Editing a minibinder against an SCP2 domain-containing protein

The target was an SCP2 domain-containing protein from an Anaerolineaceae bacterium.

Target sequence: MTDFNTLINSLPGMVDAEDIKDLNGRIQFNLTGQGGGEWGVVLDDGKVSVNQGVMTQPQLTVKTSTEIAEKLLSGKVNPMMAFMTGKIKVSGDMALGMKLFNLLKQ

Starting binder sequence: MSEEDRRELEKGKRQFEILAAYRTGTPEEREKAFERAFRNASPEEIEALRRLERLLKDAADNGDPRKLFQMAGAFGVVFLLALLLRKALRFLRS

The predicted pose of the binder on its target:
């Protein structure tokens, strides 16, 4: 069983502040099933913070199961297919989603 | 960045280019985006691309640009999350 709490809490140390210095947002991640949970991620001008639980006023919410998340990590399911078949649900401010994806183009 | 990370990033870039072409591009740009994606696709990617093609043509035929925007935004979040979590997993294992 993947320890998703440890994985998600390691994200602040994995992102360079220069890559996200102009990005601001509140993102909620919810994983259902065994080993799951809720985490809020705040992007604030080059800082990333993660807090366990449900945040107030998230701009984007991502919901999936630990089963699907493990398949994504192992490469056994394509992220686009998981989204298009409803296995991952994303709601909220899609402009923020587009900004996040554009970071990968640099 | 590992070779695995680079391959996953390239898959996402090809799929993202298709979504972008449908959101703002001409029919010619859409055709070129799919041509590049299919040409470079692995066997696993072909099924995903065919389903994406069907959904995008349906959305385009029905004239619903909000649906295309929503798909592009959602894909960006899901793809970035998958890459970051895979990077974090490798970091914790090392």
């Amino acid at each position: 069983m993947t320890d998703f709490n440890t994985l998600i809490n390691s994200l602040p140390g994995m992102v360079d502040a220069e890559d996200i210095k102009d990005l601001n947002g509140r993102i909620q991640f919810n994983l259902t099933g065994q080993g799951g949970g809720e985490w809020g991620v705040v992007l604030d001008d080059g800082k990333v913070s993660v807090n366990q639980g449900v945040m107030t006023q998230p701009q984007l919410t991502v919901k999936t199961s630990t089963e699907i998340a493990e398949k994504l990590l192992s490469g056994k399911v394509n992220p686009m297919m998981a989204f298009m078949t409803g296995k991952i649900k994303v709601s909220g401010d899609m402009a923020l989603g587009m900004k996040l994806f554009n970071l990968l183009k640099q | 960045m590992s070779e695995e990370d680079r391959r996953e990033l390239e898959k996402g870039k090809r799929q993202f280019e298709i979504l972008a072409a449908y959101r703002t591009g001409t029919p010619e740009e859409r055709e070129k985006a799919f041509e590049r994606a299919f040409r470079n696709a692995s066997p696993e990617e072909i099924e995903a691309l065919r389903r994406l093609e069907r959904l995008l043509k349906d959305a385009a035929d029905n004239g619903d640009p909000r649906k295309l925007f929503q798909m592009a935004g959602a894909f960006g979040v899901v793809f970035l999350l998958a890459l970051l979590l895979r990077k974090a997993l490798r970091f914790l294992r090392s």

Every structure and binding outcome described here was predicted from a computer model of the interface, and none was measured.

Mutant 1. The binder received p.Leu9Pro in helix 1, p.Leu55Ser in helix 3 and p.Leu89Met in helix 4. The starting design could not be placed reliably on the target, so the leucines' contacts were unknown. Predicted binding deteriorated, and the start remained the working design. The mutant's placement was also uncertain. Proline may have disturbed its helix, but no edit was tested alone.

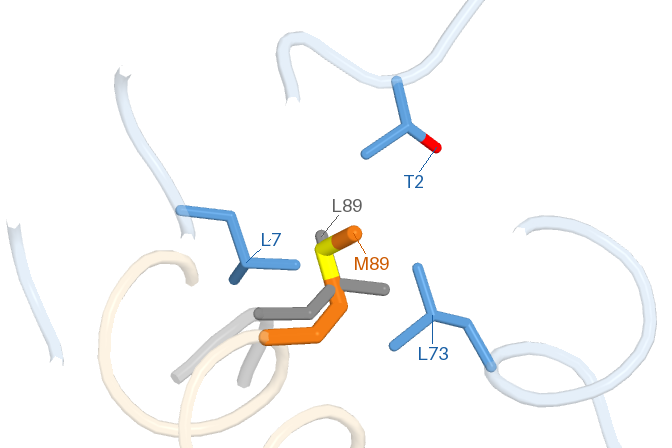
The p.Leu89Met site, with the old side chain in gray, the new one in orange and target Thr2, Leu7 and Leu73 in blue. Only one of the repeated predictions is pictured each time, with dashes for its possible hydrogen bonds; a bond that most other predictions lack is treated as absent in the text.

Mutant 2. The edit p.Phe16Tyr added a hydroxyl to a helix 1 ring whose contacts were still unknown. For this binder, it was predicted to help binding, and it was carried forward. The complex now had a credible arrangement, with Tyr16 against target Phe101. Tyrosine plausibly preserved aromatic packing while offering a polar tip to its surroundings.

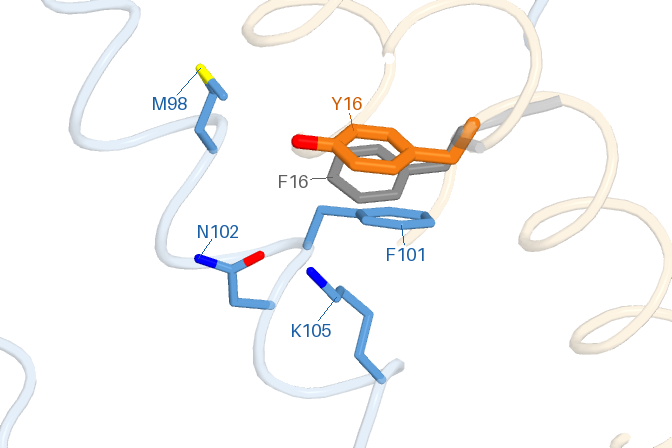
The p.Phe16Tyr site with target Met98, Phe101, Asn102 and Lys105.

Mutant 3. In helix 1, p.Leu19Tyr replaced a leucine that rested on target Met80. The prediction made this a loss for binding, and leucine stayed. The mutant could not be positioned with confidence, so the cause was unclear, although a rigid ring may have been too bulky beside the methionine.

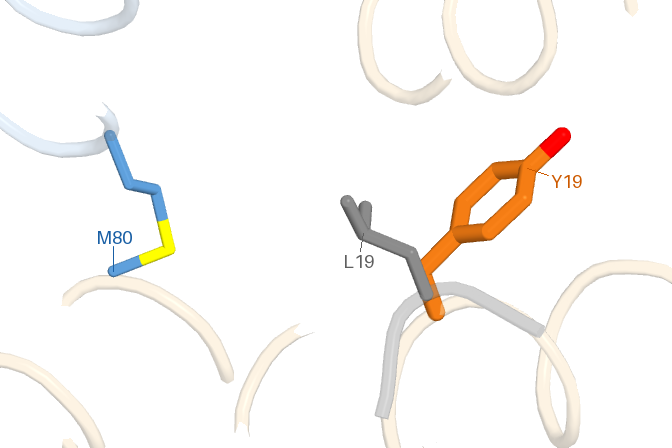
The p.Leu19Tyr site with target Met80.

Mutant 4. The edit p.Leu9Tyr changed a helix 1 leucine that touched target Leu104. Versus the working design, the mutant was predicted to be the weaker binder and was set aside. No dependable contacts emerged. An aromatic ring perhaps fitted this spot less well than a slimmer, more flexible chain.

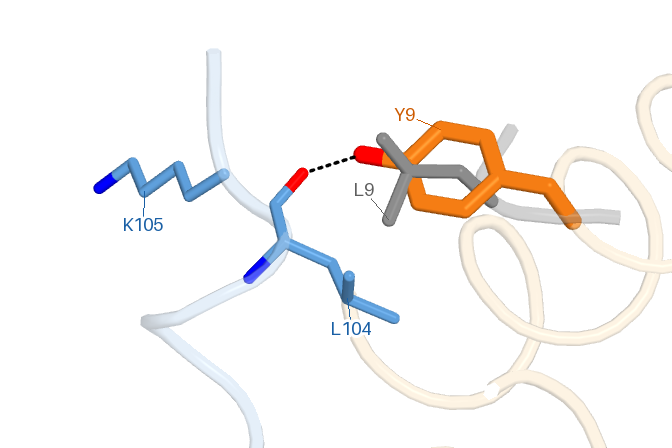
The p.Leu9Tyr site with target Leu104 and Lys105.

Mutant 5. In helix 4, p.Leu80Val shortened a side chain lying against target Leu100 and Leu104. According to the model, it likely enhanced binding, and it joined the working design. Valine kept those partners, and binder Leu83 now reached target Leu104. A smaller hydrophobic residue may have let the helix settle closer.

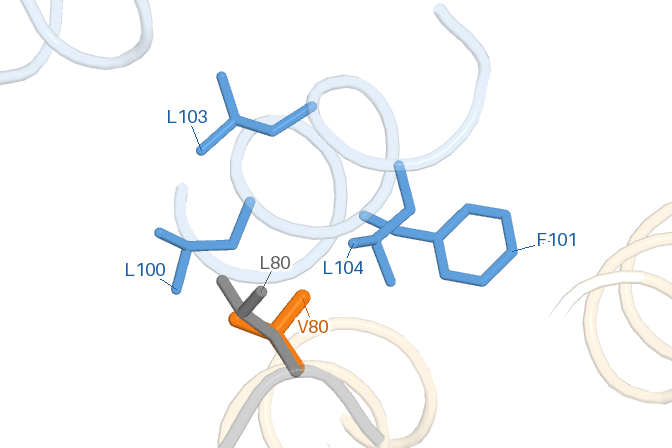
The p.Leu80Val site with target Leu100, Phe101, Leu103 and Leu104.

Mutant 6. The edits p.Gly12Arg and p.Tyr16Lys came together in helix 1, where Gly12 grazed target Phe101 and Tyr16 leaned on it. Relative to the working design, predicted binding deteriorated sharply, and both were discarded. The model no longer settled on a placement. Long, charged chains probably suited the target's aromatic ring poorly, but crowding at position 12 could not be separated from loss of the tyrosine.

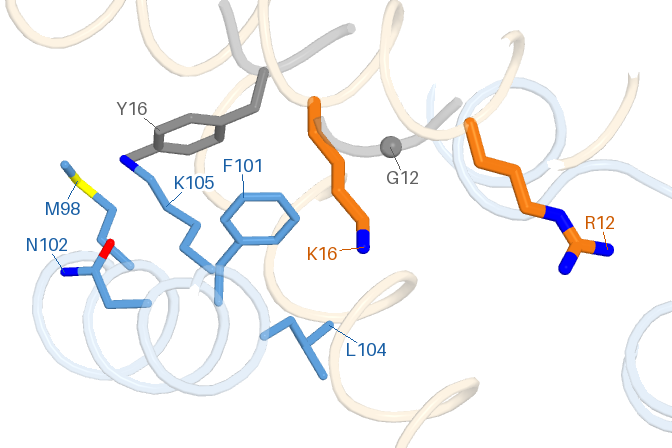
The edits p.Tyr16Lys and p.Gly12Arg, overlaid on the earlier design's pose, with target Met98, Phe101, Asn102, Leu104 and Lys105.

Mutant 7. The edit p.Phe69Lys removed a helix 4 ring that contacted target Met94, Ala95 and Met98. For this binder, it was computed to be roughly neutral and was not kept. Lys69 touched only Met98, and binder Ala74 lost target Met94. The thinner packing did not explain the unchanged result, though it suggested that those contacts were dispensable.

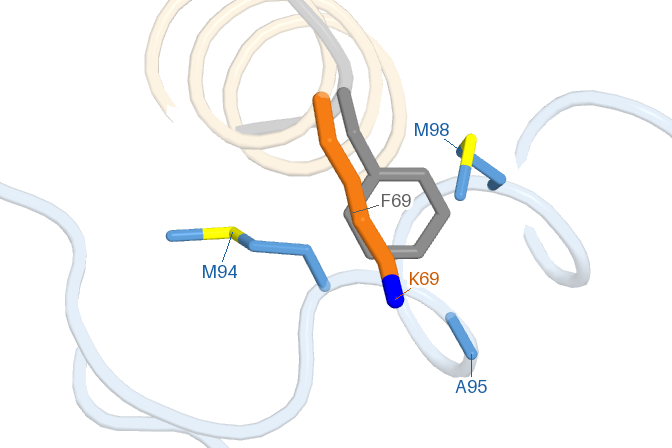
The p.Phe69Lys site with target Met94, Ala95 and Met98.

Mutant 8. In helix 4, p.Ala82Thr enlarged an alanine that scarcely reached target Pro79. The edit could be called neutral for predicted binding, and alanine remained. Threonine made fuller contact with the proline, a gain perhaps offset by its lower preference for helices.

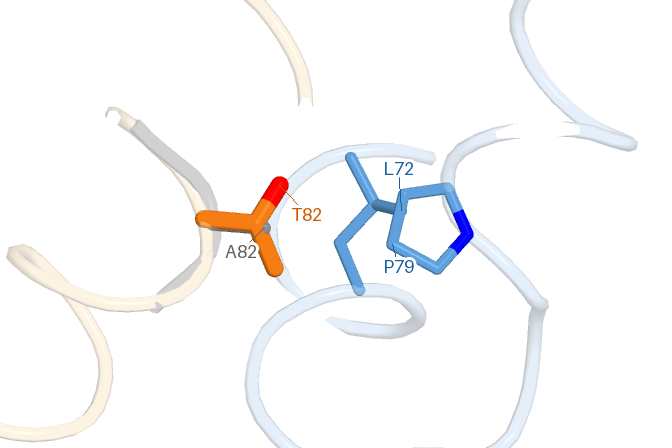
The p.Ala82Thr site with target Leu72 and Pro79.

Mutant 9. The edit p.Ala74His replaced a helix 4 alanine nestled among target Phe83, Val90 and Met94. Versus the working design, the mutant was expected to be a far weaker binder and was dropped. It had no trustworthy bound arrangement. A hydrophobic recess that accommodated a methyl group probably could not accept a larger, polar ring.

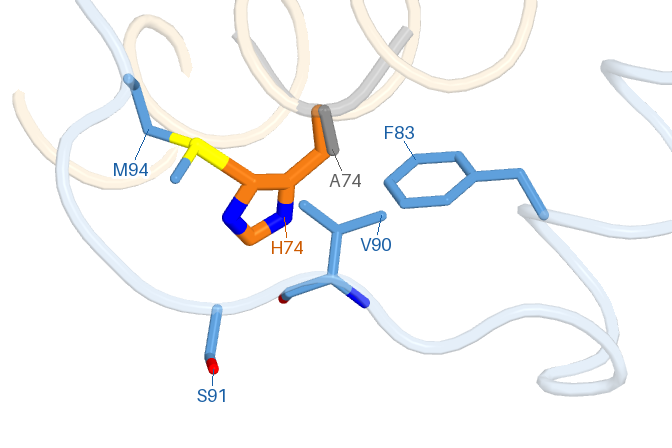
The p.Ala74His site with target Phe83, Val90, Ser91 and Met94.

Mutant 10. In helix 4, p.Ala72Asp put a carboxylate where alanine had met target Met98. From what the model indicated, it likely diminished binding, and it was not retained. Asp72 still touched Met98, while binder Leu52 and Leu56 gained target Met81 and Met84, respectively. However, binder Phe69 lost target Met94 and Ala95, and binder Val77 lost target Val62. A charge against a nonpolar surface may have shifted the binder unfavorably.

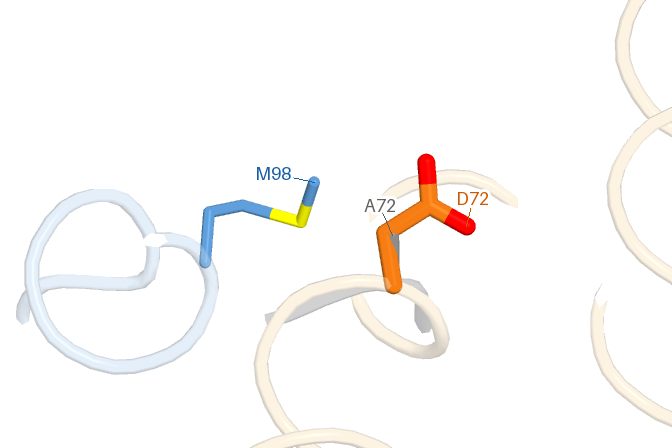
The p.Ala72Asp site with target Met98.

Mutant 11. Helix 4 received p.Gly73Thr and p.Val80His. The glycine had brushed target Met94, Gly97 and Met98, and the valine had sat against target Leu100 and Leu104. Predicted binding fell steeply relative to the working design, which stayed as it was. The mutant's position was unresolved. Threonine may have obstructed a close approach, histidine may have suited the leucines poorly, or both.

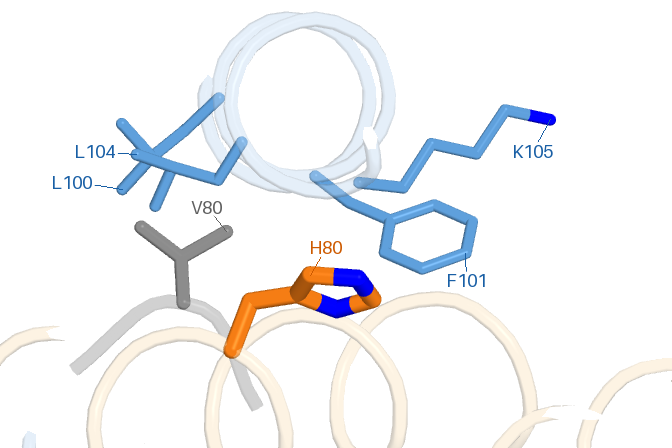
The p.Val80His site with target Leu100, Phe101, Leu104 and Lys105.

Mutant 12. The edit p.Gln15Glu in helix 1 accompanied p.Val78Ile in helix 4. Gln15 had touched target Met80, and Val78 target Pro79 and Ile88. For this binder, the pair helped predicted binding, and both were carried forward. Glu15 formed a hydrogen bond to target Asn78, while Ile78 kept the valine's partners and added target Phe83 and Val90. Binder Ala74 lost target Met94, and binder Leu89 lost target Leu73. The new bond, the fuller hydrophobic packing or both presumably outweighed these losses.

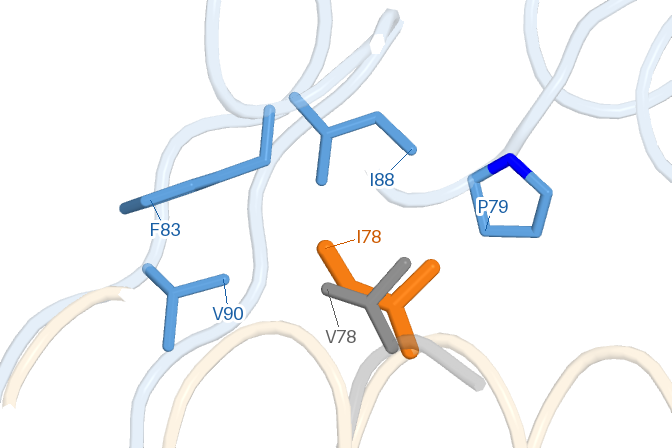
The p.Val78Ile site with target Pro79, Phe83, Ile88 and Val90.

Mutant 13. In helix 3, p.Leu55Met exchanged a leucine that spanned target Met81 and Met84. This counted as neutral for modelled binding, and leucine was retained. Met55 contacted only Met84, suggesting that a hydrophobic residue here did not need to reach Met81 as well.

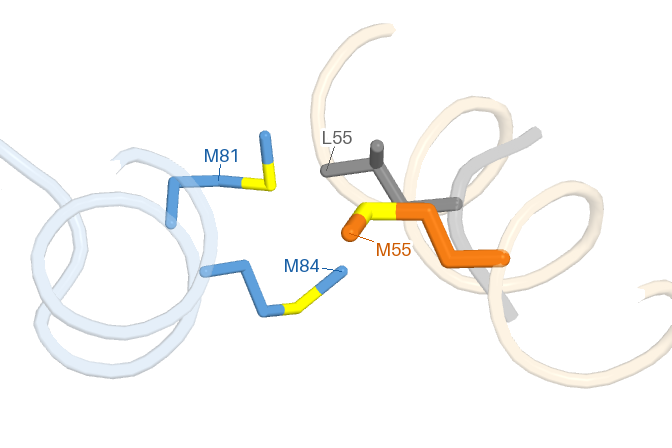
The p.Leu55Met site with target Met81 and Met84.

Mutant 14. The edits p.Leu9Lys, p.Leu52Ile and p.Leu83Val fell in helices 1, 3 and 4. Leu9 and Leu83 had touched target Leu104, and Leu52 target Met80. The mutant was predicted to bind about as well as the working design and was not adopted. Lys9 and Val83 both stayed against Leu104, the lysine also hydrogen bonding to its backbone. Ile52 added target Met81, and binder Phe75 gained target Pro79. The extra contacts brought no evident benefit, although opposing effects could have cancelled.

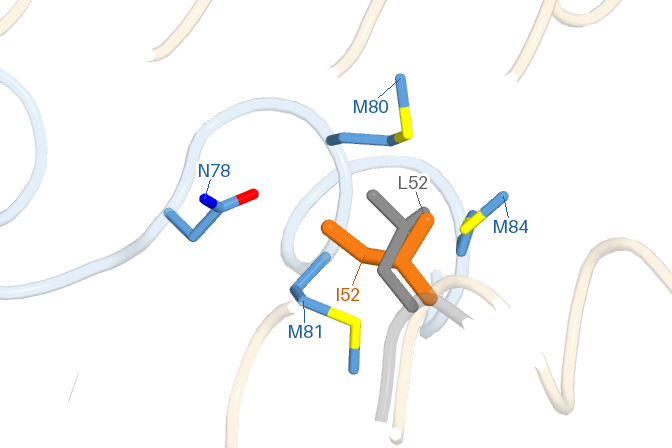
The p.Leu52Ile site with target Asn78, Met80, Met81 and Met84.

Mutant 15. In helix 4, p.Leu81Phe enlarged a residue that lay against target Phe29. By the model's account, it likely had little effect on binding, and it was left out. The ring kept Phe29 and also reached target Leu11, Ile27 and Val41. This hydrophobic region apparently had room to spare, but filling it offered no clear advantage.

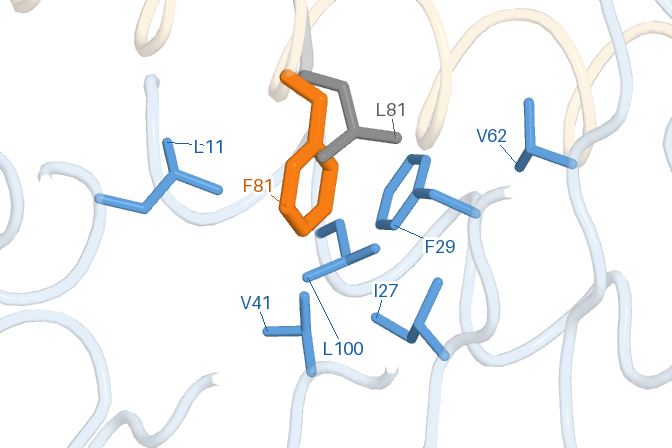
The p.Leu81Phe site with target Leu11, Ile27, Phe29, Val41, Val62 and Leu100.

Mutant 16. The edit p.Leu55Ile moved the branch point of the helix 3 side chain touching target Met81 and Met84. Predicted binding persisted essentially unchanged, and the working design kept leucine. Like methionine before it, isoleucine held only Met84, so this position seemed tolerant of similarly sized hydrophobic residues.

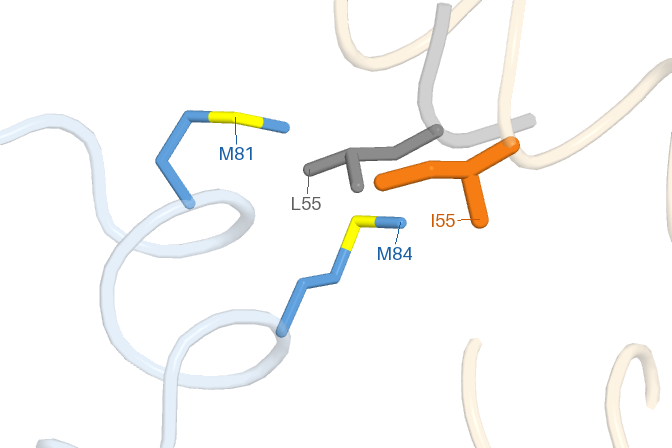
The p.Leu55Ile site with target Met81 and Met84.

Mutant 17. The edit p.Leu52Ala in helix 3 came with p.Phe69Tyr and p.Leu83His in helix 4. Leu52 had contacted target Met80; Phe69, target Met94, Ala95 and Met98; and Leu83, target Leu104. For this binder, the combination was predicted to help binding, and all three entered the working design. Tyr69 stayed against Met94 and Met98 and hydrogen bonded to the Ala95 backbone. Ala52 only skimmed target Met80, Met81 and Met84, while His83 kept Leu104. Binder Glu15 gained target Met80, and binder Phe75 gained target Pro79. The new bond or the room freed by alanine may have contributed, but neither was isolated.

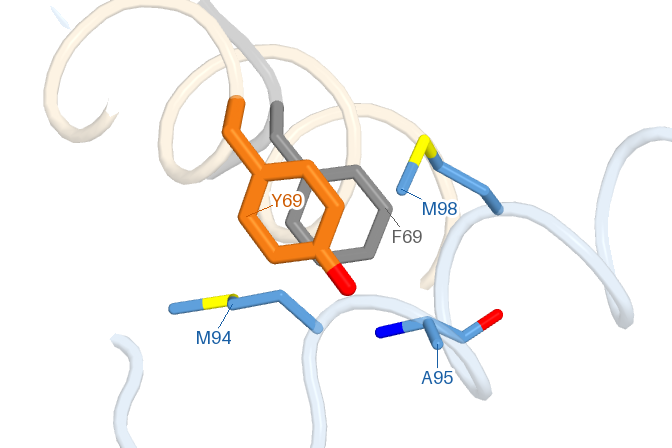
The p.Phe69Tyr site with target Met94, Ala95 and Met98.

Mutant 18. The edits were p.Glu15Gln in helix 1 and p.Ala74Gln in helix 4. Glu15 had rested on target Asn78 and Met80, and Ala74 on target Phe83 and Val90. The prediction amounted to a heavy loss for binding, and neither was kept. Gln15 retained only Met80, whereas Gln74 added target Met94 and a hydrogen bond to the Val90 backbone. Binder Ala48, Phe75 and Val77 gained target Met81, Phe83 and Gly97, respectively, while binder Arg51, Leu56 and Ala72 lost target Met81, Met84 and Met98. Given the histidine result, polar bulk at position 74 was a likely cause, though removing the glutamate may also have mattered.

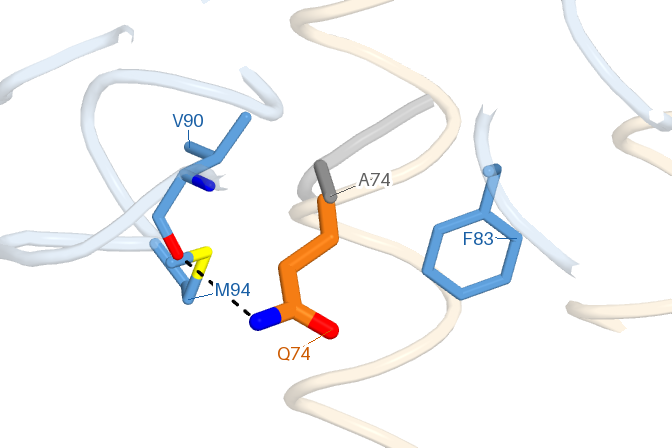
The p.Ala74Gln site with target Phe83, Val90 and Met94.

Mutant 19. In helix 4, p.Ala82Ile replaced an alanine that now lay just within reach of target Leu73. According to the model, it likely diminished binding, and alanine stayed. Ile82 met target Leu72, but binder Tyr16 lost target Met98 and binder Ile78 lost target Pro79. Being larger than the threonine tolerated earlier, isoleucine may have nudged the binder out of position.

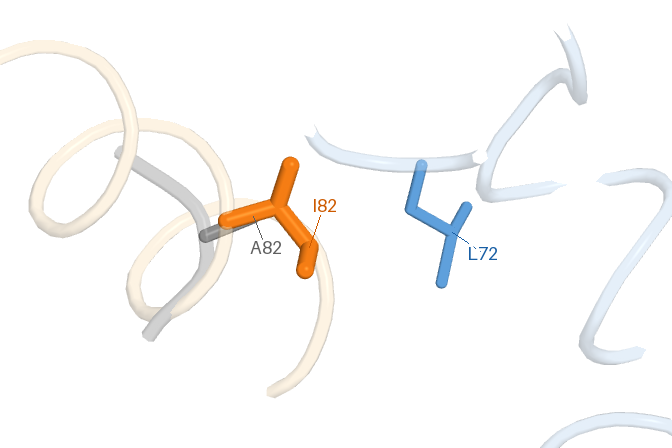
The p.Ala82Ile site with target Leu72.

The best design overall was mutant 17, which had a confidently modelled interface and was predicted to bind far better than the start. It carried p.Gln15Glu, p.Phe16Tyr, p.Leu52Ala, p.Phe69Tyr, p.Val78Ile, p.Leu80Val and p.Leu83His.

Final binder sequence: MSEEDRRELEKGKREYEILAAYRTGTPEEREKAFERAFRNASPEEIEALRRAERLLKDAADNGDPRKLYQMAGAFGVIFVLAHLLRKALRFLRS

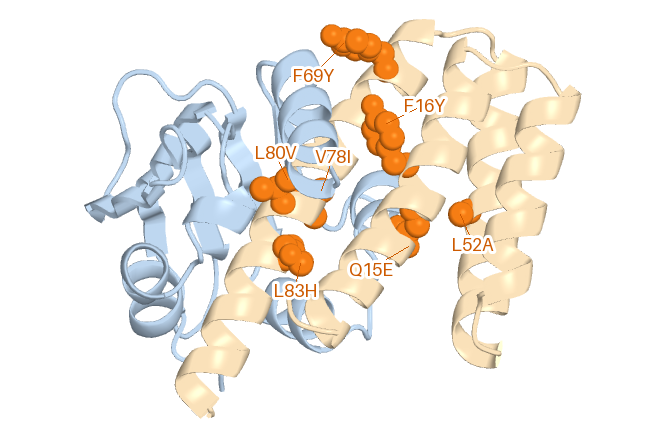
The whole final complex, with the target in pale blue, the binder in pale orange and side chains that differ from the start as orange spheres.

For this target, the predictions favored a largely hydrophobic helix 4 with side chains sized to fit. Binder Phe75, Val77, Ile78, Phe79, Val80, Leu81 and Leu85 formed its center, meeting a surface that included target Ile27, Phe29, Pro79, Phe83, Val90, Phe101 and Leu104. Small residues were favored at binder positions 74 and 82, and valine over leucine at 80. Alongside, binder Leu19 and a medium-sized hydrophobic residue at 55 covered target Met80, Met81 and Met84.

Polar contacts complemented this packing in the final model. Binder Tyr16 lay against target Met98 and Phe101 and hydrogen bonded to target Asn102, while binder Tyr69 bonded to the target's Ala95 backbone. Binder Arg86 bonded to the backbone of target Leu72 and Leu73, and binder Lys87 formed a salt bridge with target Asp19, although neither position was varied.

The predictions disfavored tyrosine at binder positions 9 and 19, aspartate at 72, large polar residues at 74 and isoleucine at 82, as well as the pairs Arg12 with Lys16 and Thr73 with His80. Added contacts alone were a poor guide, and the favored designs kept bulk and charge away from closely fitting nonpolar sites.